A protein surface that combines strands and helices poses a mixed chemical problem. Its nonpolar side chains favor burial, while its backbone groups and charged side chains give up water readily only when offered a polar partner. The target here, 4a-hydroxytetrahydrobiopterin dehydratase from Thermoproteaceae, presents such a surface to a helical minibinder of 77 residues.

Target sequence: MAMEEYLVYRLKFKSFSHAAEFLKRVAEVADRLGHHPDVELKYVNLTLRLTTNDAGNKITEKDRRLAEEIEKIIAEMRDYFA

Starting binder: SEREKRREIRRLIKELIREARKSGDRDVRRIARRIKREVLRNLDRNLDILIWLLRRAVRAIKRGNKGAAEAIMYAIQ

The predicted pose of the binder on its target:
């Protein structure tokens, strides 16, 4: 089976501004690590999908490292979520 | 090696639930039960990822870090 693997975060924010602030912090971390999630923001609903495309859409150490940083941000910004 | 990984997952789930009960926090118990459910629904995924997430969830609960445990719950969905 051609197994695509993603770590997926589905987050709902109190407001569009809260989502934008959260996403800005995610962007800063992703830039620092040189590895970025796929991002879908529909109003207050944010979906982040992590995979390594050039590894055949598999979860690698790059994804795990990014995930750890995103989870720190989620914990720090808990008040932002609905 | 898959049999060993599934055995480790079962062990980590037991540990997760035990630590959540020790916390005395209803929200932590709810988070742990949700993590258990999602892990068991995803045993067809990469078992190393599930183990990695479970170990981090157990550690978060042991340290009283409810926010980290909740964040990890989101990753399993």
């Amino acid at each position: 089976m051609a197994m695509e693997e993603y770590l997926v975060y589905r987050l709902k924010f109190k407001s569009f501004s809260h989502a934008a602030e959260f996403l800005k912090r995610v962007a800063e971390v992703a830039d620092r690590l040189g590895h970025h999630p796929d991002v879908e923001l529909k109003y207050v609903n944010l979906t982040l999908r992590l995979t390594t495309n050039d590894a055949g859409n598999k979860i690698t150490e790059k994804d795990r490292r990014l995930a750890e940083e995103i989870e720190k941000i989620i914990a720090e910004m808990r008040d932002y979520f609905a | 090696s898959e049999r060993e990984k599934r055995r480790e997952i079962r062990r980590l789930i037991k540990e997760l639930i035990r630590e959540a009960r020790k916390s005395g926090d209803r929200d932590v118990r709810r988070i742990a039960r949700r993590i258990k459910r999602e892990v068991l629904r995803n045993l067809d995924r990469n078992l190393d990822i599930l183990i990695w997430l479970l170990r981090r969830a157990v550690r978060a609960i042991k340290r009283g870090n409810k926010g980290a445990a909740e964040a990890i719950m989101y990753a399993i969905q």

At the start, the binder's Arg45 hydrogen-bonds to the target's backbone, while its third and fourth helices supply packing and salt bridges. Each variant is made from the baseline, the best design so far, and compared with it. Every structure and binding outcome described here is computed, not measured.

## Variant 1

What does K62E+E70L do to predicted binding?

Result: It makes little difference, and the baseline stays. Binder Glu70, in helix 4, forms a salt bridge with target Arg78, which leucine only grazes. Position 62 has no lasting target contact. Either the bridge matters little here or the two substitutions offset each other.

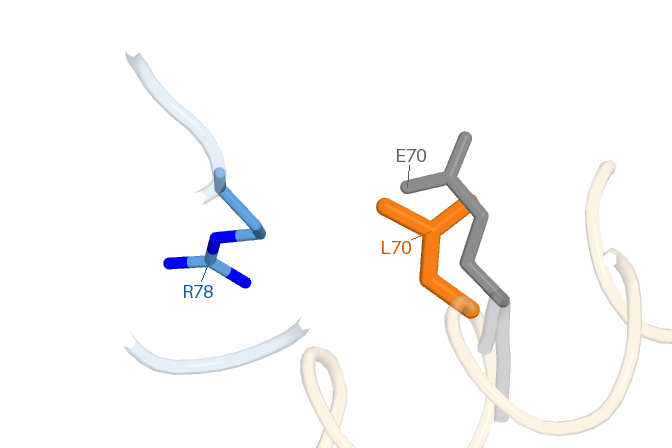
E70L is shown with the old side chain gray, the new one orange and target Arg78 blue. Throughout, dashed lines are the polar contacts of just the one model drawn; the discussion ignores those that don't recur across predictions.

## Variant 2

How does I49T+Y74A fare?

Result: It comes out behind in the prediction and is dropped. In the baseline, Ile49 in helix 3 rests on target Ile59, and Tyr74 in helix 4 covers target Leu11 and Ile74. The variant cannot be placed reliably. Shrinking both side chains plausibly costs nonpolar packing, but neither can be blamed alone.

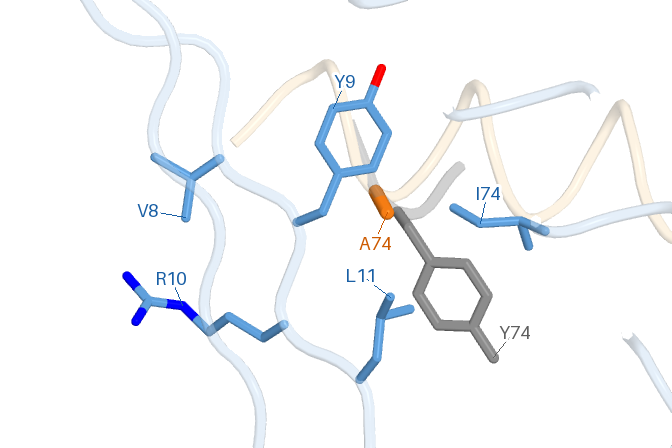
Y74A is overlaid on the earlier pose, near target Val8, Tyr9, Arg10, Leu11 and Ile74.

## Variant 3

What follows from R3E+K62E?

Result: This variant is more likely to bind, by the model, and becomes the baseline. Neither position 3 in helix 1 nor position 62 in helix 3 holds a target contact before or after, so contacts do not explain the gain. Reducing the binder's considerable positive charge may contribute.

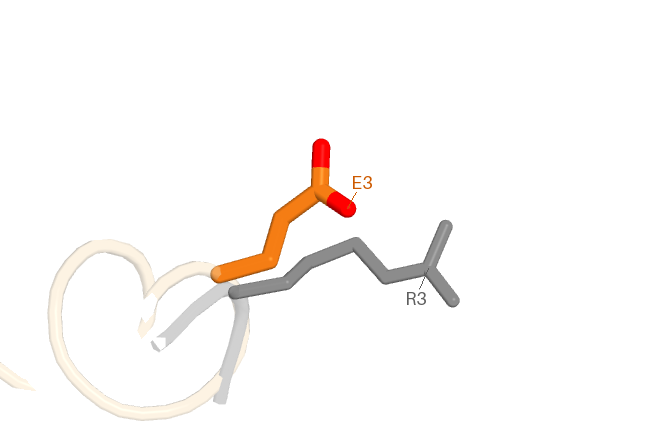
R3E is shown with the old binder laid onto the new pose and no target residue close enough to draw.

## Variant 4

Where does R10K+A75M land?

Result: It falls behind in the prediction and is not kept. Binder Ala75, in helix 4, lies against target Tyr9. Methionine reaches target Leu7 as well, and binder Ile72 gains contact with target Glu71. Binder position 10, in helix 1, has no steady partner. Extra contact does not guarantee a better fit.

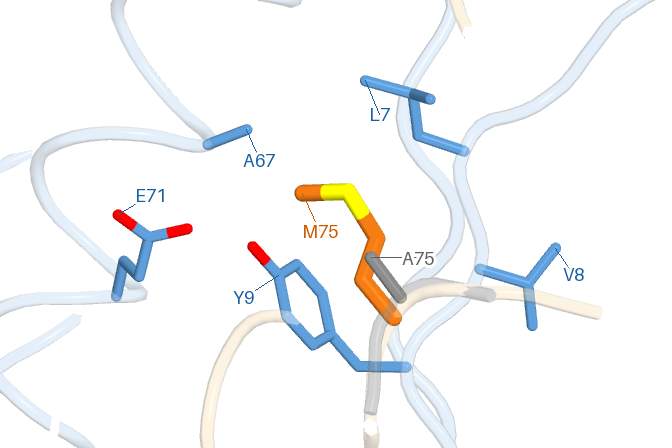
A75M is shown with target Leu7, Val8, Tyr9, Ala67 and Glu71.

## Variant 5

How does R63Q+A75M compare with the baseline?

Result: By the model it is less likely to bind, so the baseline stands. Met75 again meets target Leu7 and Tyr9, while binder Trp52 trades contact with target Glu68 for Leu7. Position 63 in helix 3 stays out of the interface. Methionine may be disturbing the packing around it.

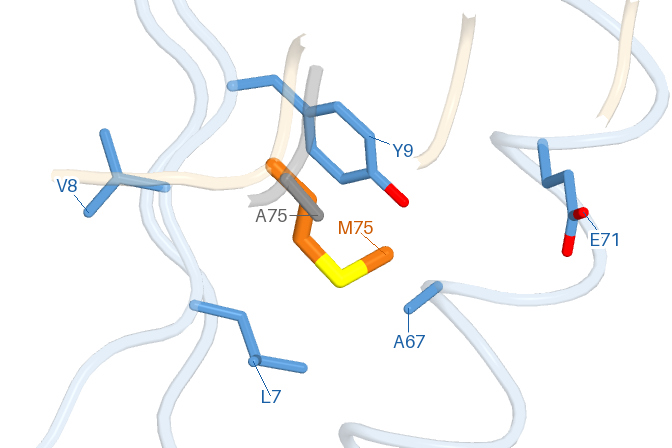
A75M appears among target residues including Leu7 and Tyr9.

## Variant 6

What happens with R21E+A75M?

Result: It too comes out behind in the prediction and is set aside. Position 21 in helix 1 has no steady partner, and Met75 repeats its contacts. Binder Gln77 gains a backbone hydrogen bond to target Arg10, but binder Lys66 approaches the like charge of target Arg78. Three setbacks with different companions suggest that methionine suits position 75 poorly, perhaps through its bulk.

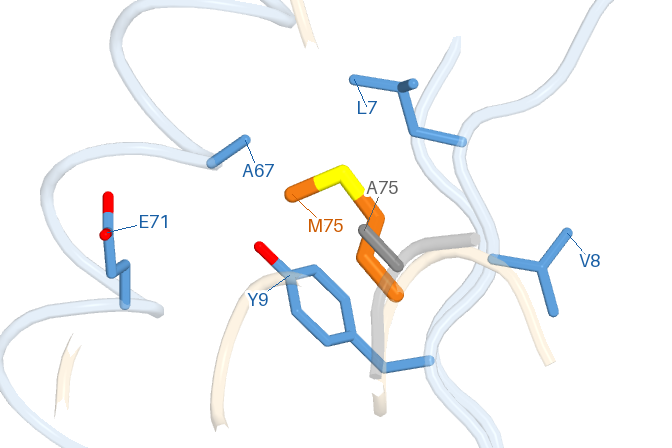
Target Leu7, Val8, Tyr9, Ala67 and Glu71 are drawn around A75M.

## Variant 7

What is the effect of I49N+K66A?

Result: Binding is less likely, by the model, and the pair is dropped. Baseline Ile49 leans on target Ile59, whereas Lys66 in helix 4 has no stable contact. Losing that nonpolar packing could matter, but with no dependable pose the cause stays uncertain.

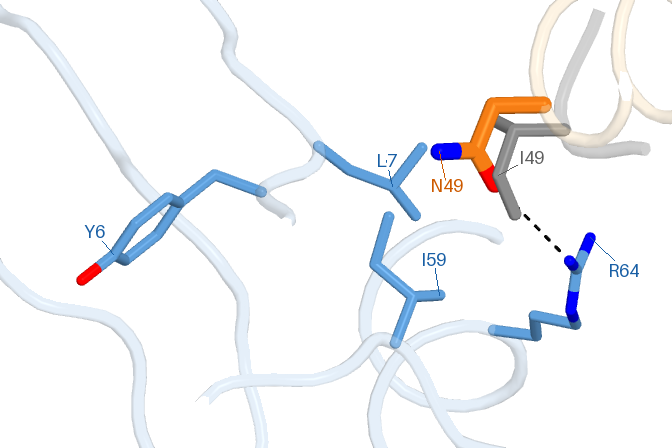
I49N is shown with target Tyr6, Leu7, Ile59 and Arg64.

## Variant 8

How does the prediction respond to I31L+L40K?

Result: The variant comes out about level, leaving the baseline in place. Both positions lie in helix 2, and neither engages the target before or after. That fits their apparent tolerance, even of a new charge.

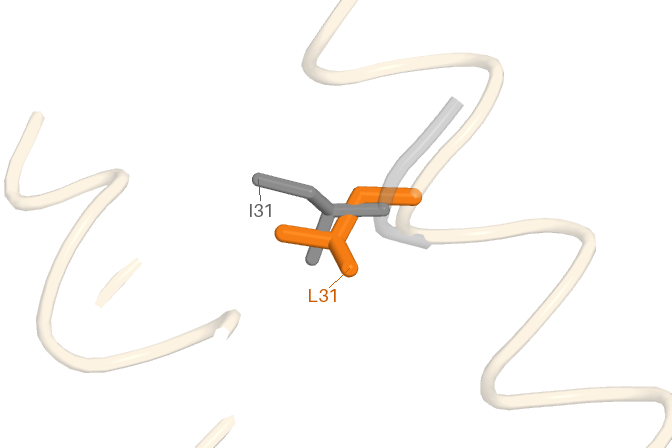
I31L is shown with no target residue near enough to draw.

## Variant 9

What does E38L+A68L bring?

Result: It comes out far ahead in the prediction and becomes the baseline. In helix 4, binder Ala68 only brushes target Ala75, while Leu68 settles against target Glu71. Glutamate has nonpolar carbons beneath its charged tip, which leucine may cover. Position 38 in helix 2 has no steady contact, but could affect the binder's own fold, so the credit belongs to the pair.

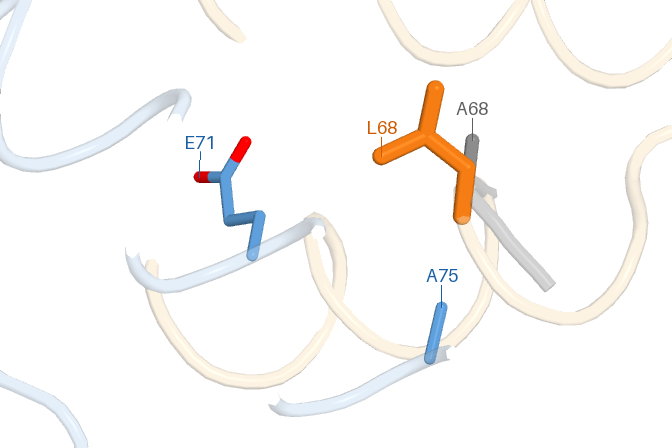
A68L is shown beside target Glu71 and Ala75.

## Variant 10

Where does L40K+I49T stand?

Result: It is more likely to bind, by the model, and is carried forward as the baseline. Ile49 lay against target Ile59; in a shifted pose, Thr49 touches target Val8 and hydrogen-bonds to its backbone. Binder Asn46 moves from target Glu5 to bond with the backbone of Tyr6, although binder Arg45 now nears the like charge of target Arg10.

Threonine's hydroxyl and methyl groups plausibly suit a strand offering both polar backbone and nonpolar surface. Lys40 has no steady contact, but its contribution is not isolated. I49T also appeared in variant 2, so that setback may reflect Y74A or the different background.

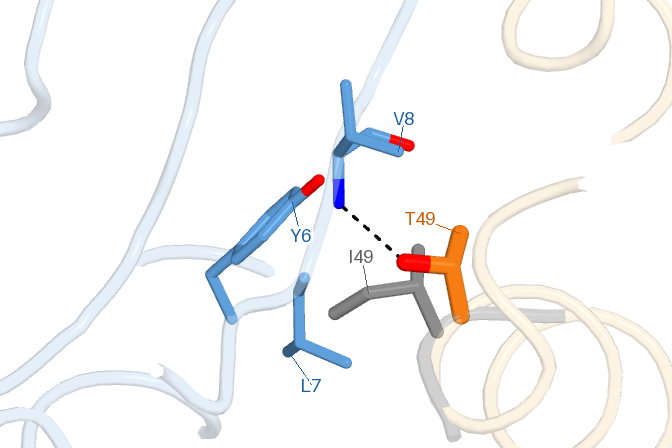
I49T is shown by target Tyr6, Leu7 and Val8, with the old binder laid onto the new pose.

## Variant 11

How does A71L+Y74E perform?

Result: The prediction puts it far behind, and it is discarded. In helix 4, Ala71 fits against target Ile74 and Ala75, and Tyr74 against target Ile74 and Phe81. Afterward the pose shifts: Leu71 meets target Tyr9, Glu71 and Ile74, Glu74 scarcely reaches target Val8, and binder Asn46 loses target Tyr6. Crowding at 71, the swap of a ring for a charge at 74, or both could be responsible.

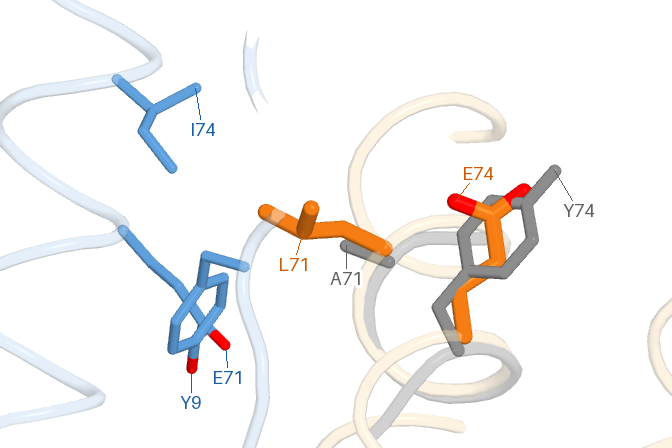
A71L+Y74E is shown with target Tyr9, Glu71 and Ile74, the old binder overlaid on the new pose.

## Variant 12

What comes of R45L+R56T?

Result: The model makes it less likely to bind, so the baseline holds. Arg56 in helix 3 forms salt bridges with target Glu68 and Glu71, whereas threonine hardly reaches Glu71. Binder Trp52 also loses target Tyr9, and binder Ala75 its backbone bond to target Arg10. Leu45, in a loop, removes the like charge near Arg10, but any relief appears outweighed.

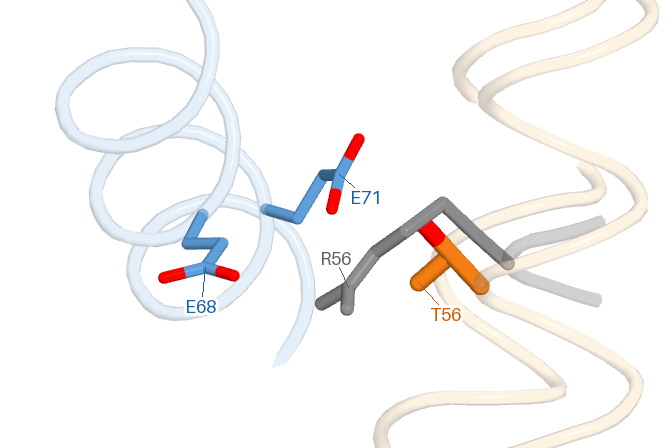
R56T is shown with target Glu68 and Glu71.

## Variant 13

What does the model make of W52D+Q77Y?

Result: It is far less likely to bind, by the model, and is not retained. Baseline Trp52, in helix 3, spans target Leu7, Tyr9, Arg64, Ala67 and Glu68 and hydrogen-bonds to Tyr9. The terminal Gln77 rests on target Arg10. No trustworthy pose emerges. A small, charged aspartate probably cannot replace the broad ring, though Q77Y may contribute.

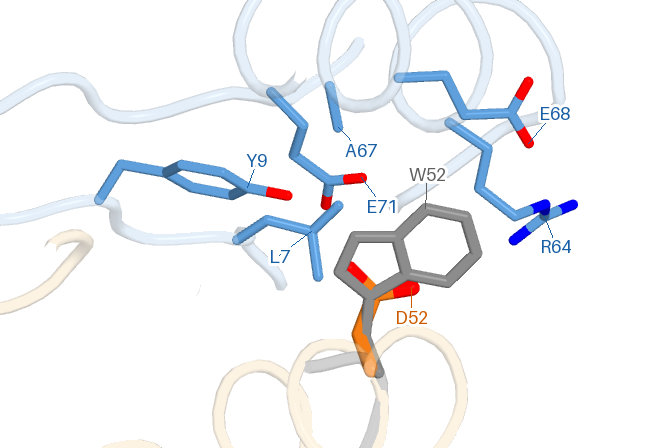
W52D is overlaid on the earlier pose, among target Leu7, Tyr9, Arg64, Ala67, Glu68 and Glu71.

## Variant 14

How does E70I+I76V turn out?

Result: It trails far behind in the prediction and is dropped. The salt bridge from binder Glu70 to target Arg78 disappears, as does the faint contact of Ile76 with target Arg10. The binder shifts, and its Asn46 lets go of target Tyr6. Variant 1 lost the same bridge without net cost, so it may matter more in the present pose, or I76V may share the blame.

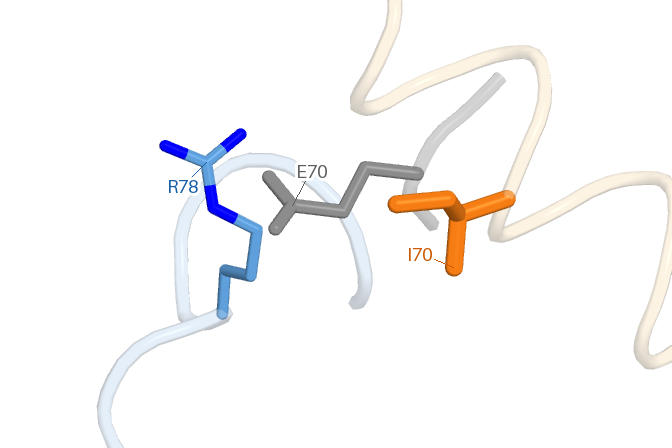
E70I is shown next to target Arg78.

## Variant 15

What is predicted for D48L+W52D?

Result: Binding is far less likely, by the model, and the baseline is unchanged. Both substitutions alter helix 3, where Asp48 touches target Ile59 and Trp52 links the target's strand and helix. The variant finds no convincing placement. A second large setback with W52D points toward the tryptophan, without isolating it.

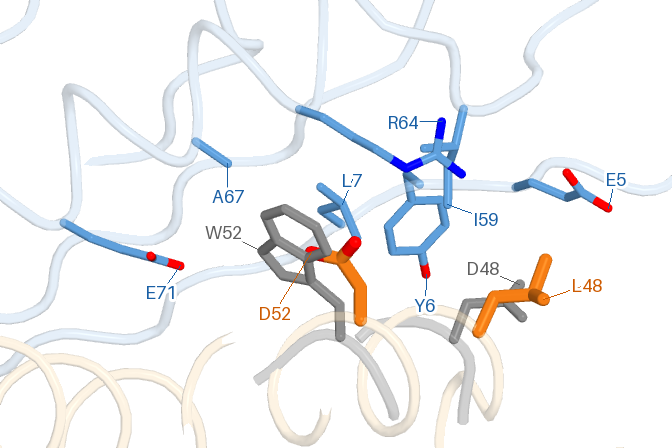
D48L+W52D is shown with target residues including Leu7, Ile59, Arg64 and Ala67.

## Variant 16

How does W52F+K66A measure up?

Result: It comes out far behind in the prediction and is set aside. Phe52 keeps target Leu7, Arg64 and Ala67 but loses Glu68 and Tyr9, including the hydrogen bond. Binder Leu68 also leaves target Glu71, and binder Asp48 nears the like charge of target Glu5. Position 66 has no steady contact. An aromatic ring alone seems insufficient, although K66A, also present in variant 7, cannot be cleared.

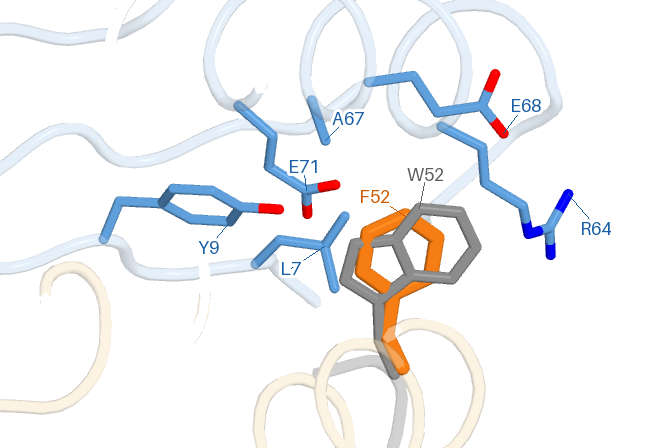
W52F is shown amid target Leu7, Tyr9, Arg64, Ala67, Glu68 and Glu71.

## Variant 17

What does N46F+T49F do?

Result: By the model it is far less likely to bind, and it is not kept. Loop residue Asn46 and nearby Thr49 hydrogen-bond to the backbone of target Tyr6 and Val8, respectively. Phenylalanine side chains cannot make those bonds and need more room, which may explain why the pose is left unresolved.

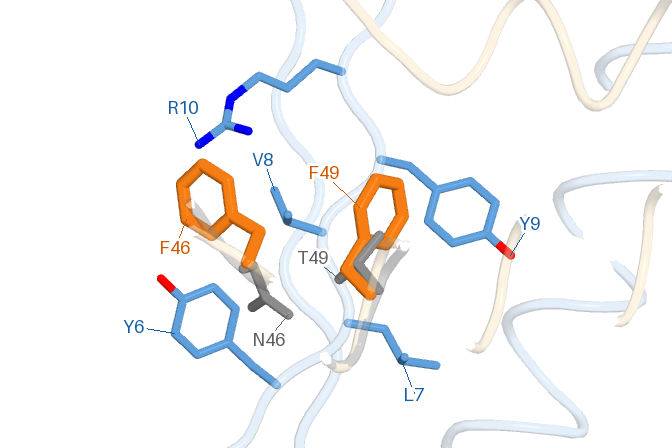
N46F+T49F is overlaid on the earlier pose, alongside target Tyr6 through Arg10.

## What the target wants

The best design is variant 10, which carries R3E+E38L+L40K+I49T+K62E+A68L. It comes out far ahead of the start in the prediction, with a confidently modelled interface.

Final binder: SEEEKRREIRRLIKELIREARKSGDRDVRRIARRIKRLVKRNLDRNLDTLIWLLRRAVRAIERGNKGLAEAIMYAIQ

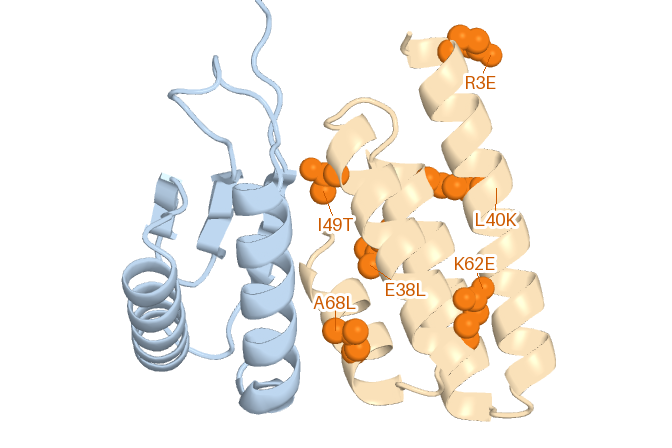
The final complex shows the target in pale blue, the binder in pale orange and side chains changed from the start as orange spheres.

Because substitutions come in pairs, preferences at single positions are inferences. Along the target's strand and adjoining loop, the predictions favor compact hydrogen-bonding side chains, binder Asn46 and Thr49, and a small Ala75 against target Tyr9. Between strand and helix they favor binder Trp52, with its broad ring and hydrogen-bond donor.

Along the target's helix, they favor complementary charges: binder Arg56 opposite target Glu68 and Glu71 and, less certainly, binder Glu70 opposite target Arg78. Binder Leu68, a small Ala71 and an aromatic Tyr74 supply the packing. A less positive surface away from the interface may also help.

The predictions argue against methionine at binder position 75, bulky rings at 46 and 49, replacing Trp52, shortening Arg56, and enlarging Ala71 while making position 74 acidic.